# Editing a nanobody against an NAD-dependent epimerase/dehydratase family protein

The target, an NAD-dependent epimerase/dehydratase family protein from Actinomycetes: MMDVLVIGGSRYFGKHVIEQLLAAGVRVTVVNRGSAAAPAGTTHLVADRDDEAALRAALGSRTFDAVLDQVCYTPRQADIAARVFDGRTGR

The starting nanobody, numbered sequentially rather than by an antibody scheme: DVQLVESGGGLVQPGGSLRLSCAYSGSTSSIITIDWYRQAPGKERELVAGIFIFRIVSADSTNYADSVKGRFTISRDSAKNTVYLQMNSLKPEDTAVYYCNAKLLGRSGGSNYWGQGTQVTVSS

Computed backbone of the complex, before any changes:
Amino acid sequence: MMDVLVIGGSRYFGKHVIEQLLAAGVRVTVVNRGSAAAPAGTTHLVADRDDEAALRAALGSRTFDAVLDQVCYTPRQADIAARVFDGRTGR
Amino acid sequence: DVQLVESGGGLVQPGGSLRLSCAYSGSTSSIITIDWYRQAPGKERELVAGIFIFRIVSADSTNYADSVKGRFTISRDSAKNTVYLQMNSLKPEDTAVYYCNAKLLGRSGGSNYWGQGTQVTVSS
């Protein structure tokens, strides 16, 4: 079973994407700011993706097969994600 | 990596139509979605329409912002690696730079790729 960490996208378009992954048999963990409930069937973590320390704390020792970033709009956001997930996607 | 090239923008009168194209290339097998965003001057970039194309599932699925439902249609020609946004019944509030975005699975964080944008201006 594929195990994916999804950053953001708990509402509207992003919720639909997560539902499609679940229907395909993907295990999904969602990280968002907590303003929306994560879709049913996911594990939900709350952190601000722009706060590197908070994101690391919420993730703990978790690892995944891959990451899907639904809310990466800036190079800084991309850099934060790259640093945080380095070493977390090896199985 | 993935490259995205938008085209098809222009000046159109209210009530008119335009078709935008997003040609995607490179390492395309990991693409989960191709989405259209728009950004008007002084406003935040907003998601307009998206298409789920991940190869694990057997069919594309689409989604739209409420403000464009019934007027805009997103579609894909997989043989040409191109996503289209057909925009009908255009209004002045649709004026914006339209960007294509690809979201991919990644091992060191998810990868997002953006095109350079194409201007759409709806004005009499």
């Amino acid at each position: 079973m594929m195990d994916v960490l999804v950053i953001g996208g708990s509402r509207y378009f992003g919720k639909h994407v997560i539902e499609q992954l679940l229907a395909a048999g993907v295990r999904v963990t969602v990280v968002n700011r907590g303003s929306a409930a994560a879709p049913a069937g996911t594990t939900h973590l709350v952190a601000d993706r722009d706060d590197e320390a908070a994101l690391r704390a919420a993730l703990g020792s978790r690892t995944f097969d891959a990451v899907l970033d639904q809310v990466c709009y800036t190079p800084r956001q991309a850099d934060i994600a790259a640093r945080v997930f380095d070493g977390r996607t090896g199985r | 990596d993935v490259q995205l090239v938008e085209s098809g923008g222009g000046l159109v009168q209210p009530g008119g139509s335009l078709r935008l194209s997003c040609a995607y290339s490179g390492s395309t097998s990991s693409i989960i979605t191709i989405d259209w965003y728009r950004q008007a001057p002084g406003k935040e970039r907003e998601l307009v329409a998206g298409i789920f194309i991940f190869r694990i599932v057997s069919a594309d699925s689409t989604n739209y912002a409420d403000s464009v439902k019934g007027r805009f249609t997103i579609s894909r020609d997989s043989a040409k690696n191109t996503v289209y946004l057909q925009m009908n019944s255009l209004k002045p509030e649709d004026t914006a730079v339209y960007y294509c975005n690809a979201k991919l699975l990644g091992r060191s964080g998810g990868s997002n790729y953006w095109g350079q944008g194409t201007q759409v201006t709806v004005s009499s």

All structures and binding effects here are computed, not measured, and may be mistaken.

## Valine in place of Ser108

With valine in place of Ser108 in the nanobody's CDR3, predicted binding is weaker than for the starting design, our first baseline. The serine only grazes the target's Ala81, Ala82, Phe85 and Thr89. Valine might seem suited to this mostly nonpolar patch, but the mutant cannot be placed reliably on the target, so no new contacts explain the loss.

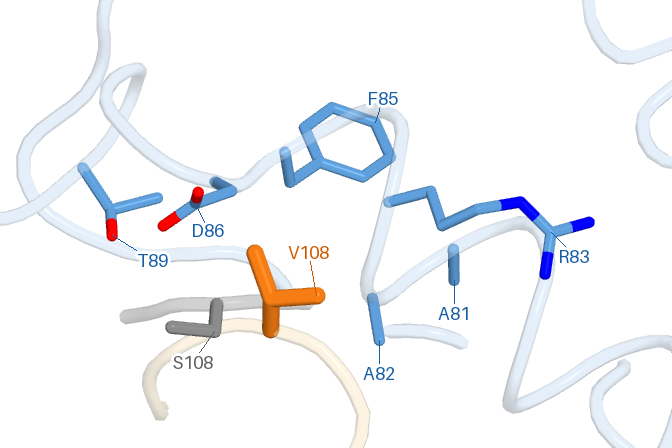
Valine in place of Ser108 near target Ala81, Ala82 and Phe85, with the old side chain gray, the new one orange and the target's residues blue. In every panel, a dashed line is a polar contact in that particular model; the discussion ignores those that don't recur across predictions.

## Lysine in place of Arg107

Lysine in place of Arg107 in CDR3 leaves predicted affinity essentially unchanged. Both residues hydrogen-bond to the target's Thr89 through their backbone, which may explain why the swap is tolerated. Lysine adds a hydrogen bond to the backbone of target Asp65 without evident benefit, and the baseline keeps arginine.

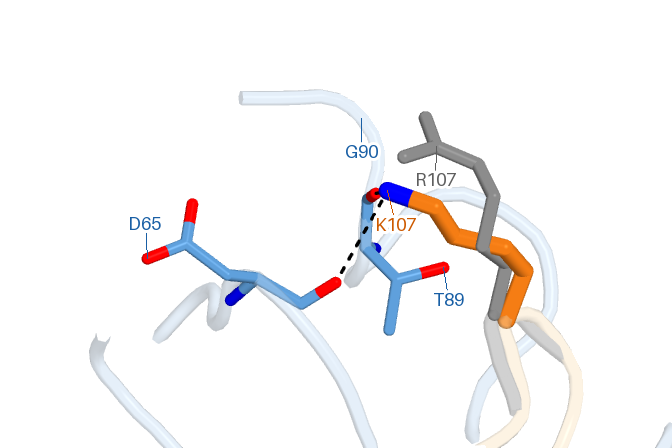
Lysine in place of Arg107, with target Asp65, Thr89 and Gly90.

## Glutamate in place of Gly50

Glutamate in place of Gly50 in CDR2 lowers predicted affinity. The glycine lies just within reach of Phe13 on a target helix, and the mutant has no dependable binding arrangement. Possibly there is little room for a side chain beside that aromatic ring, especially a charged one. Glycine stays.

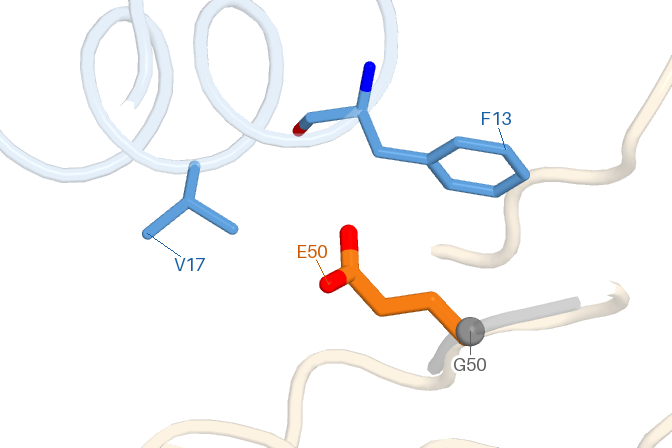
Glutamate in place of Gly50, with target Phe13 and Val17.

## Edits at Gly50, Leu104, Gly109 and Gly110

This mutant has valine in place of Gly50, tyrosine in place of Leu104, serine in place of Gly109 and lysine in place of Gly110. Its predicted binding is weaker. The original residues make only light contact, Gly50 with target Phe13 and the other three around the target strand bearing Val67. Replacing three glycines adds bulk and restricts the backbone, but the mutant's placement is uncertain and no single edit can be blamed.

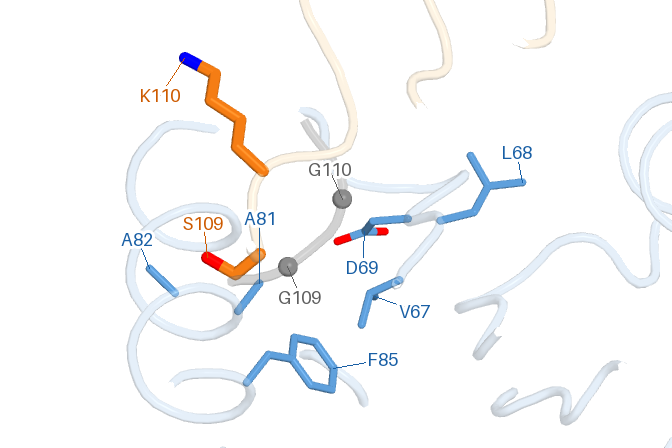
Serine in place of Gly109 and lysine in place of Gly110, with target Val67, Leu68, Asp69 and Phe85.

## Edits at Thr33, Val57, Leu105 and Gly109

Serine in place of Thr33, isoleucine in place of Val57, phenylalanine in place of Leu105 and proline in place of Gly109 together make predicted binding much weaker. In the baseline, Thr33 of CDR1 rests on target Val17, and Leu105 of CDR3 nestles against target Val4, Ala66 and Leu68; the other two positions are peripheral. Removing threonine's methyl group or enlarging the leucine could spoil those fits, though no reliable model of the complex emerges to show it.

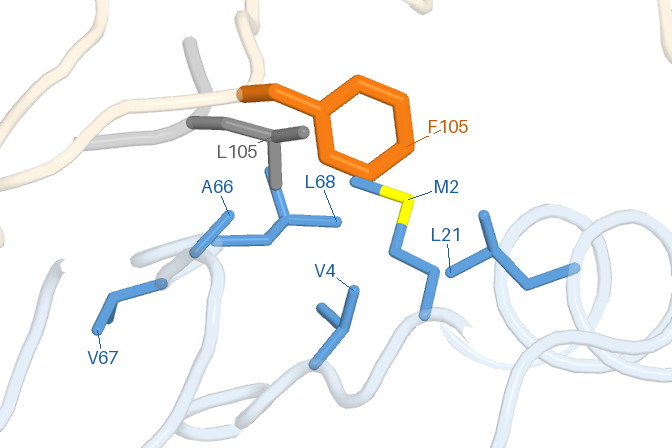
Phenylalanine in place of Leu105, with target Val4, Ala66, Leu68 and their neighbors.

## Glutamate in place of Gly110

Predicted affinity is lower with glutamate in place of Gly110. This CDR3 glycine skims the target strand from Val67 to Asp69. A side chain could crowd the strand, and a negative one might also repel Asp69. Both ideas are tentative, since the mutant's position on the target is unresolved.

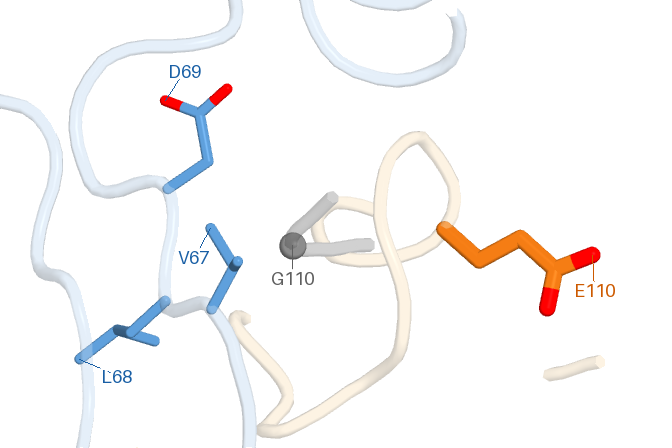
Glutamate in place of Gly110 beside target Val67, Leu68 and Asp69, with the mutant laid onto the baseline's pose.

## Edits at Thr33, Gly50, Phe52 and Ile56

Here tryptophan stands in place of Thr33, aspartate in place of Gly50, asparagine in place of Phe52 and alanine in place of Ile56. Predicted affinity is far lower. All four original residues face one target helix, where Phe52 covers Val17, Gln20 and Leu21 and Ile56 meets Ala24. Losing the aromatic ring while adding bulk and charge nearby plausibly disrupts this packing, but the mutant yields no trustworthy complex and the effects cannot be separated.

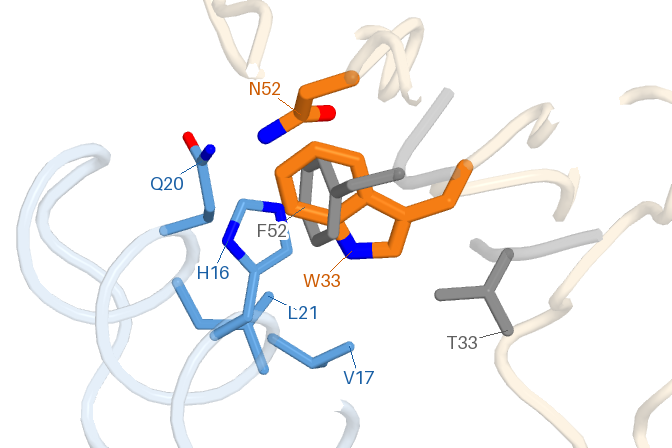
Tryptophan in place of Thr33 and asparagine in place of Phe52, with target His16, Val17, Gln20 and Leu21.

## Serine in place of Gly106

Serine in place of Gly106 in CDR3 gives stronger predicted binding. The backbone-to-backbone hydrogen bond with target Val67 persists, while nanobody Leu105 gains contact with target Met2 and nanobody Asn112 gains a hydrogen bond to the backbone of target Cys72. Serine is less flexible than glycine and may steady the loop along the target strand. This mutant becomes the baseline.

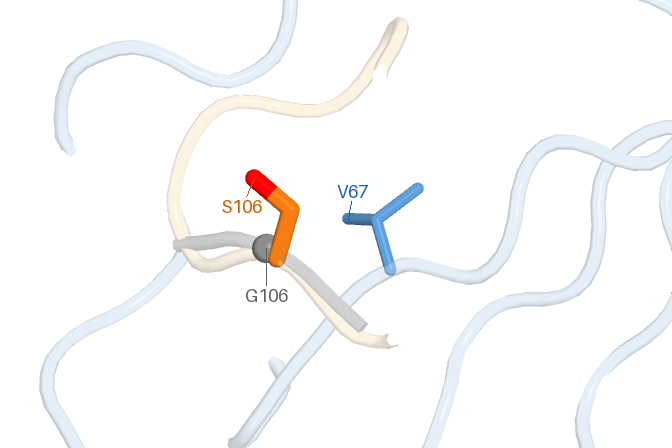
Serine in place of Gly106, with target Val67.

## Edits at Phe52, Leu105, Gly109 and Asn112

Combining proline in place of Phe52, phenylalanine in place of Leu105, alanine in place of Gly109 and phenylalanine in place of Asn112 weakens predicted binding sharply. The edits remove the ring that covers the target helix, enlarge a well-packed leucine, and discard the amide that hydrogen-bonds to the backbone of target Asp69 and Cys72. Any of these could matter, and the mutant is not placed with enough certainty to tell which.

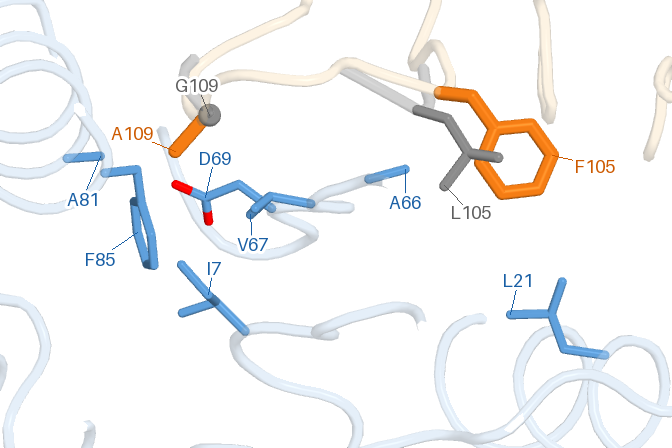
Phenylalanine in place of Leu105 and alanine in place of Gly109, with target Leu21, Ala66, Val67 and Phe85 among the residues drawn.

## Valine in place of Ile32

With valine in place of Ile32 in CDR1, predicted affinity is much higher. Both side chains lie against Leu68 on the target strand, so the contacts do not explain the size of the gain. Valine is one carbon smaller and may simply fit more comfortably. The edit joins Ser106 in the new baseline.

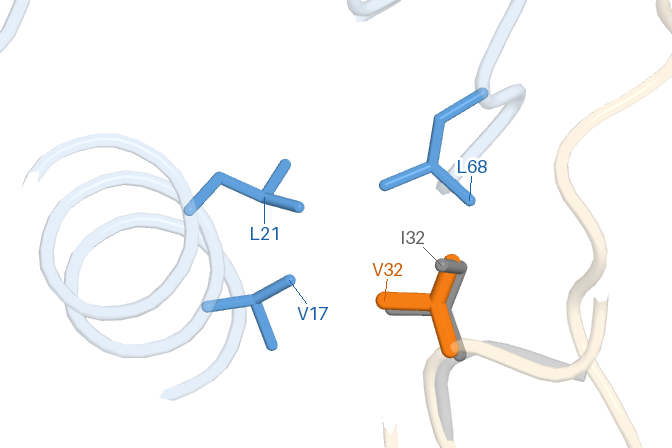
Valine in place of Ile32, with target Val17, Leu21 and Leu68.

## Glycine in place of Ile56

Glycine in place of Ile56 in CDR2 makes no appreciable difference to predicted binding. In the current baseline the isoleucine no longer holds a consistent contact with the target, and glycine makes none either, so there is apparently little to lose. The baseline is unchanged.

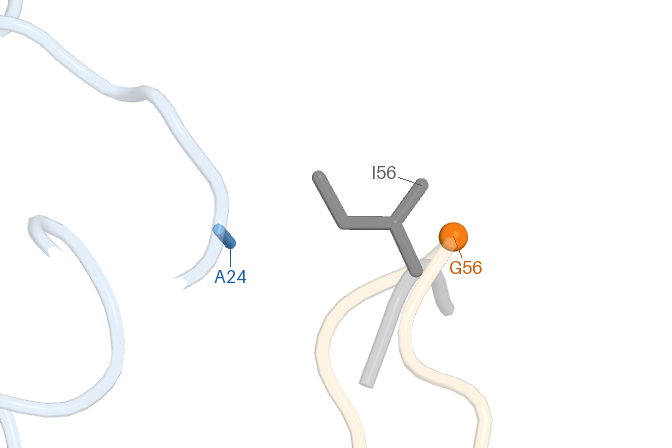
Glycine in place of Ile56, with target Ala24.

## Edits at Val32, Phe54, Leu105 and Gly110

This mutant carries isoleucine in place of Val32, asparagine in place of Phe54, aspartate in place of Leu105 and tyrosine in place of Gly110. Predicted binding is far weaker. Asn54 loses the contact with target Leu21, and Asp105 gives up leucine's packing against target Met2, Val4 and Ala66, as might be expected of polar groups facing nonpolar surfaces. Ile32 still meets target Leu68 but undoes the previous gain's edit.

Tyr110 reaches target Val67, Asp69, Ala81 and Phe85, and the nanobody shifts. It gains framework contacts with target Gln70 and Tyr73, while its Thr33 and Ser61 lose their hold on the helix around Val17. The new contacts evidently do not compensate.

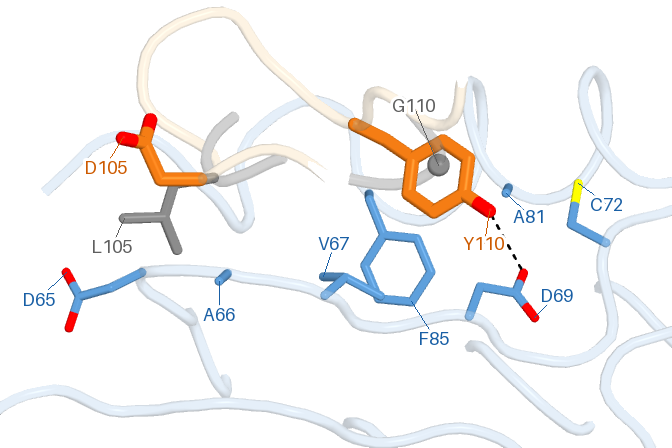
Tyrosine in place of Gly110 and aspartate in place of Leu105 near target Ala66, Val67, Asp69 and Phe85, with the baseline laid onto the new pose.

## Leucine in place of Thr33

Leucine in place of Thr33 lowers predicted affinity greatly. It keeps the contact with target Val17 and also reaches Phe13, but nanobody Ser61 loses target Gln20, and nanobody Asn112 loses its bond to target Cys72. The longer side chain may wedge the partners slightly apart, costing more elsewhere than it gains locally.

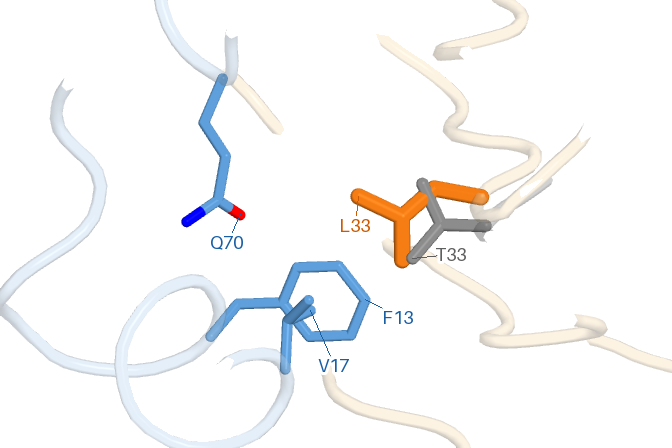
Leucine in place of Thr33, with target Phe13, Val17 and Gln70.

## Proline in place of Gly109

Predicted binding is about the same with proline in place of Gly109. Where glycine only brushes the target, the proline ring sits against Val67, Ala81 and Phe85. The added packing may be offset by proline's constraint on the loop. The baseline retains glycine.

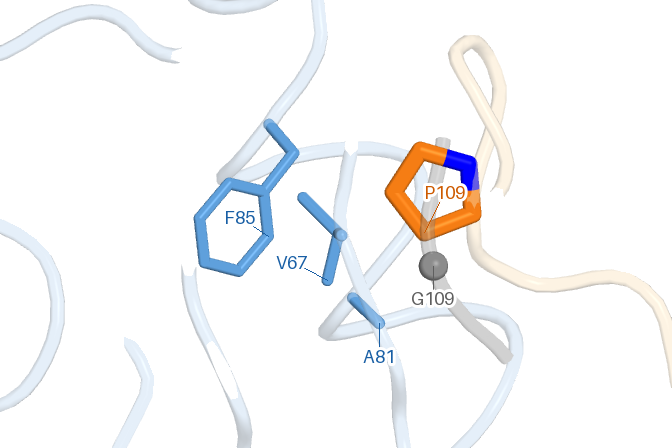
Proline in place of Gly109, with target Val67, Ala81 and Phe85.

## Edits at Ile56, Val57, Ser58 and Ser108

Glycine in place of Ile56, alanine in place of Val57, proline in place of Ser58 and valine in place of Ser108 together raise predicted affinity. The three CDR2 residues have little contact themselves, but neighboring Phe54 now reaches target Met2, Ala24 and Val26, suggesting a reshaped loop. Val108 settles against target Ala82 and Phe85, while nanobody Asn112 loses its bond to target Asp69.

Valine at 108 was unfavorable alone in the starting design, and glycine at 56 was neutral alone, so the gain may depend on the combination or on earlier edits. All four enter the baseline.

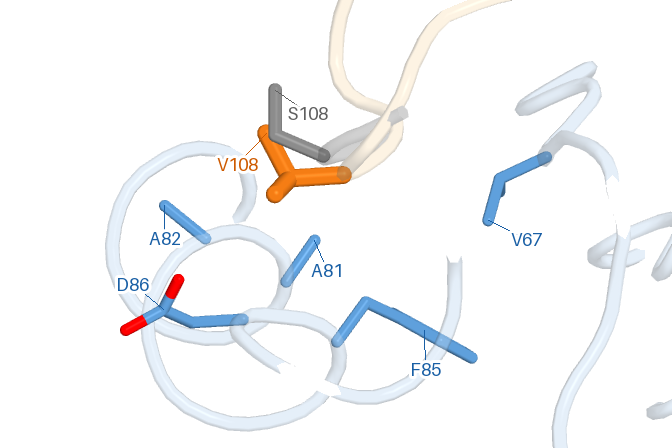
Valine in place of Ser108, with target Ala81, Ala82, Phe85 and their neighbors.

## Edits at Leu104, Ser106, Val108 and Gly110

With isoleucine in place of Leu104, tyrosine in place of Ser106, glycine in place of Val108 and alanine in place of Gly110, predicted binding is weaker. Position 104 remains marginal, and Tyr106 keeps the backbone bond to target Val67 while adding packing against Val67 and Phe85. However, Gly108 loses target Ala82 and Phe85, Ala110 lacks glycine's backbone bond to target Asp69, and nanobody Phe54 loses target Met2. These losses may outweigh the gains, which include new contacts from nanobody Arg107.

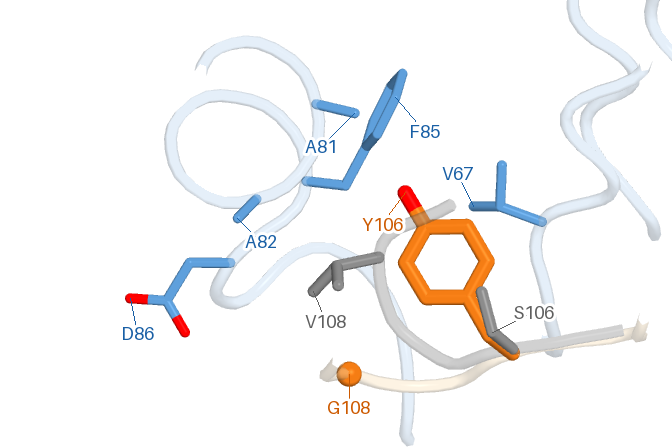
Tyrosine in place of Ser106 and glycine in place of Val108, with target Val67, Ala82 and Phe85.

## Isoleucine in place of Val108

Isoleucine in place of Val108 leaves predicted affinity roughly level. Both branched, nonpolar side chains lean on target Ala82 and Phe85, so this patch seems to accept the extra carbon without rewarding it. Valine remains.

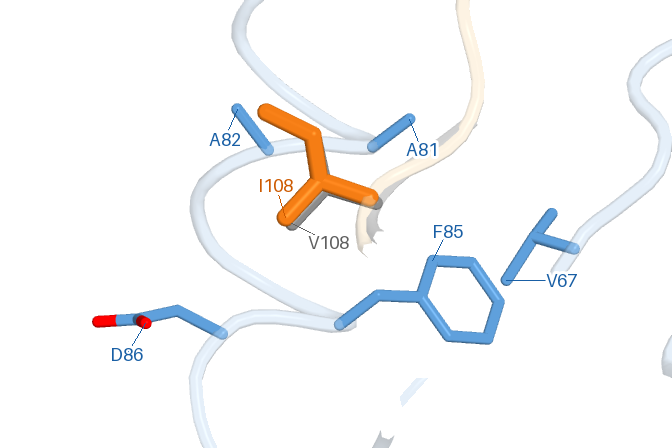
Isoleucine in place of Val108, with target Ala81, Ala82 and Phe85.

## Edits at Thr33, Gly50, Leu104 and Gly109

Lysine in place of Thr33, asparagine in place of Gly50, arginine in place of Leu104 and phenylalanine in place of Gly109 give much lower predicted affinity. All four are larger than the residues they replace, and two bring positive charge near nonpolar target residues, Val17 for position 33 and Val67 and Leu68 for position 104. Crowding or charge burial is plausible, but no credible bound arrangement is found.

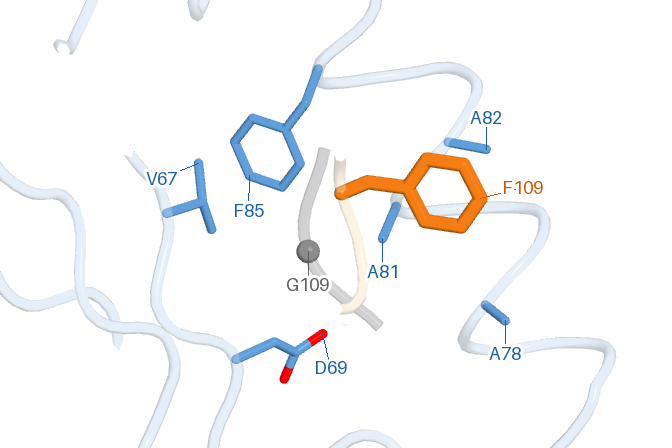
Phenylalanine in place of Gly109, with target Val67, Asp69, Ala81 and Phe85 among the residues drawn.

## Proline in place of Gly109, alongside Val108

On the current baseline, proline in place of Gly109 weakens predicted binding. Proline again lies against target Val67, Ala81 and Phe85, but nanobody Val108 loses target Ala82 and Phe85, and nanobody Phe54 loses target Met2. The same edit was neutral beside Ser108, which suggests that proline now displaces useful packing by its neighbor. Glycine is kept.

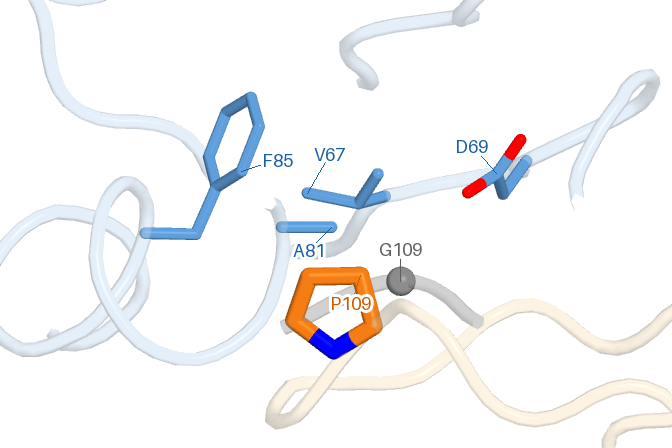
Proline in place of Gly109, with target Val67, Asp69, Ala81 and Phe85.

## The resulting nanobody

The best design carries Val32, Gly56, Ala57, Pro58, Ser106 and Val108. Its predicted binding is much stronger than the starting design's, and its interface is modelled with confidence.

Its sequence is: DVQLVESGGGLVQPGGSLRLSCAYSGSTSSIVTIDWYRQAPGKERELVAGIFIFRGAPADSTNYADSVKGRFTISRDSAKNTVYLQMNSLKPEDTAVYYCNAKLLSRVGGSNYWGQGTQVTVSS

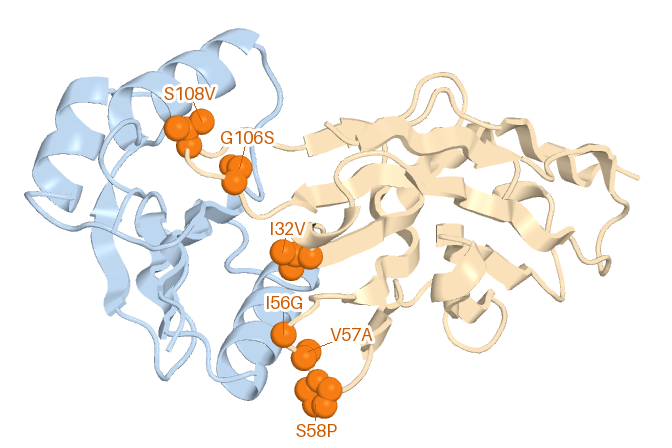
The whole final complex, with the target pale blue, the nanobody pale orange and the side chains that differ from the start as orange spheres.

## What the predictions favor against this target

The predictions favor closely fitted nonpolar packing. The nanobody's Phe52 and Phe54 cover the target helix from Val17 to Ala24, while framework Leu47 and Asn63 meet target Phe13 and Ser61 hydrogen-bonds to target His16. Leu105 occupies the patch formed by target Met2, Val4 and Ala66. Every mutant replacing Phe52, Phe54 or Leu105 has weaker predicted binding, although each carries other edits too. Compact side chains are preferred in CDR1, with valine at 32 against target Leu68 and threonine at 33 against target Val17.

CDR3 is held largely by backbone hydrogen bonds: Ser106 to target Val67, Arg107 to Thr89 and Gly110 to Asp69, supplemented by Asn112's bond to the backbone of Cys72. Serine is favored over glycine at 106, and lysine serves as well as arginine at 107. In the final setting, valine or isoleucine at 108 suits target Ala82 and Phe85.

The predictions argue against larger side chains at 32 and 33, against replacing the glycines at 50 and 110, particularly with glutamate, and against proline at 109 beside Val108. An added contact is worth little here if it dislodges the ones already in place.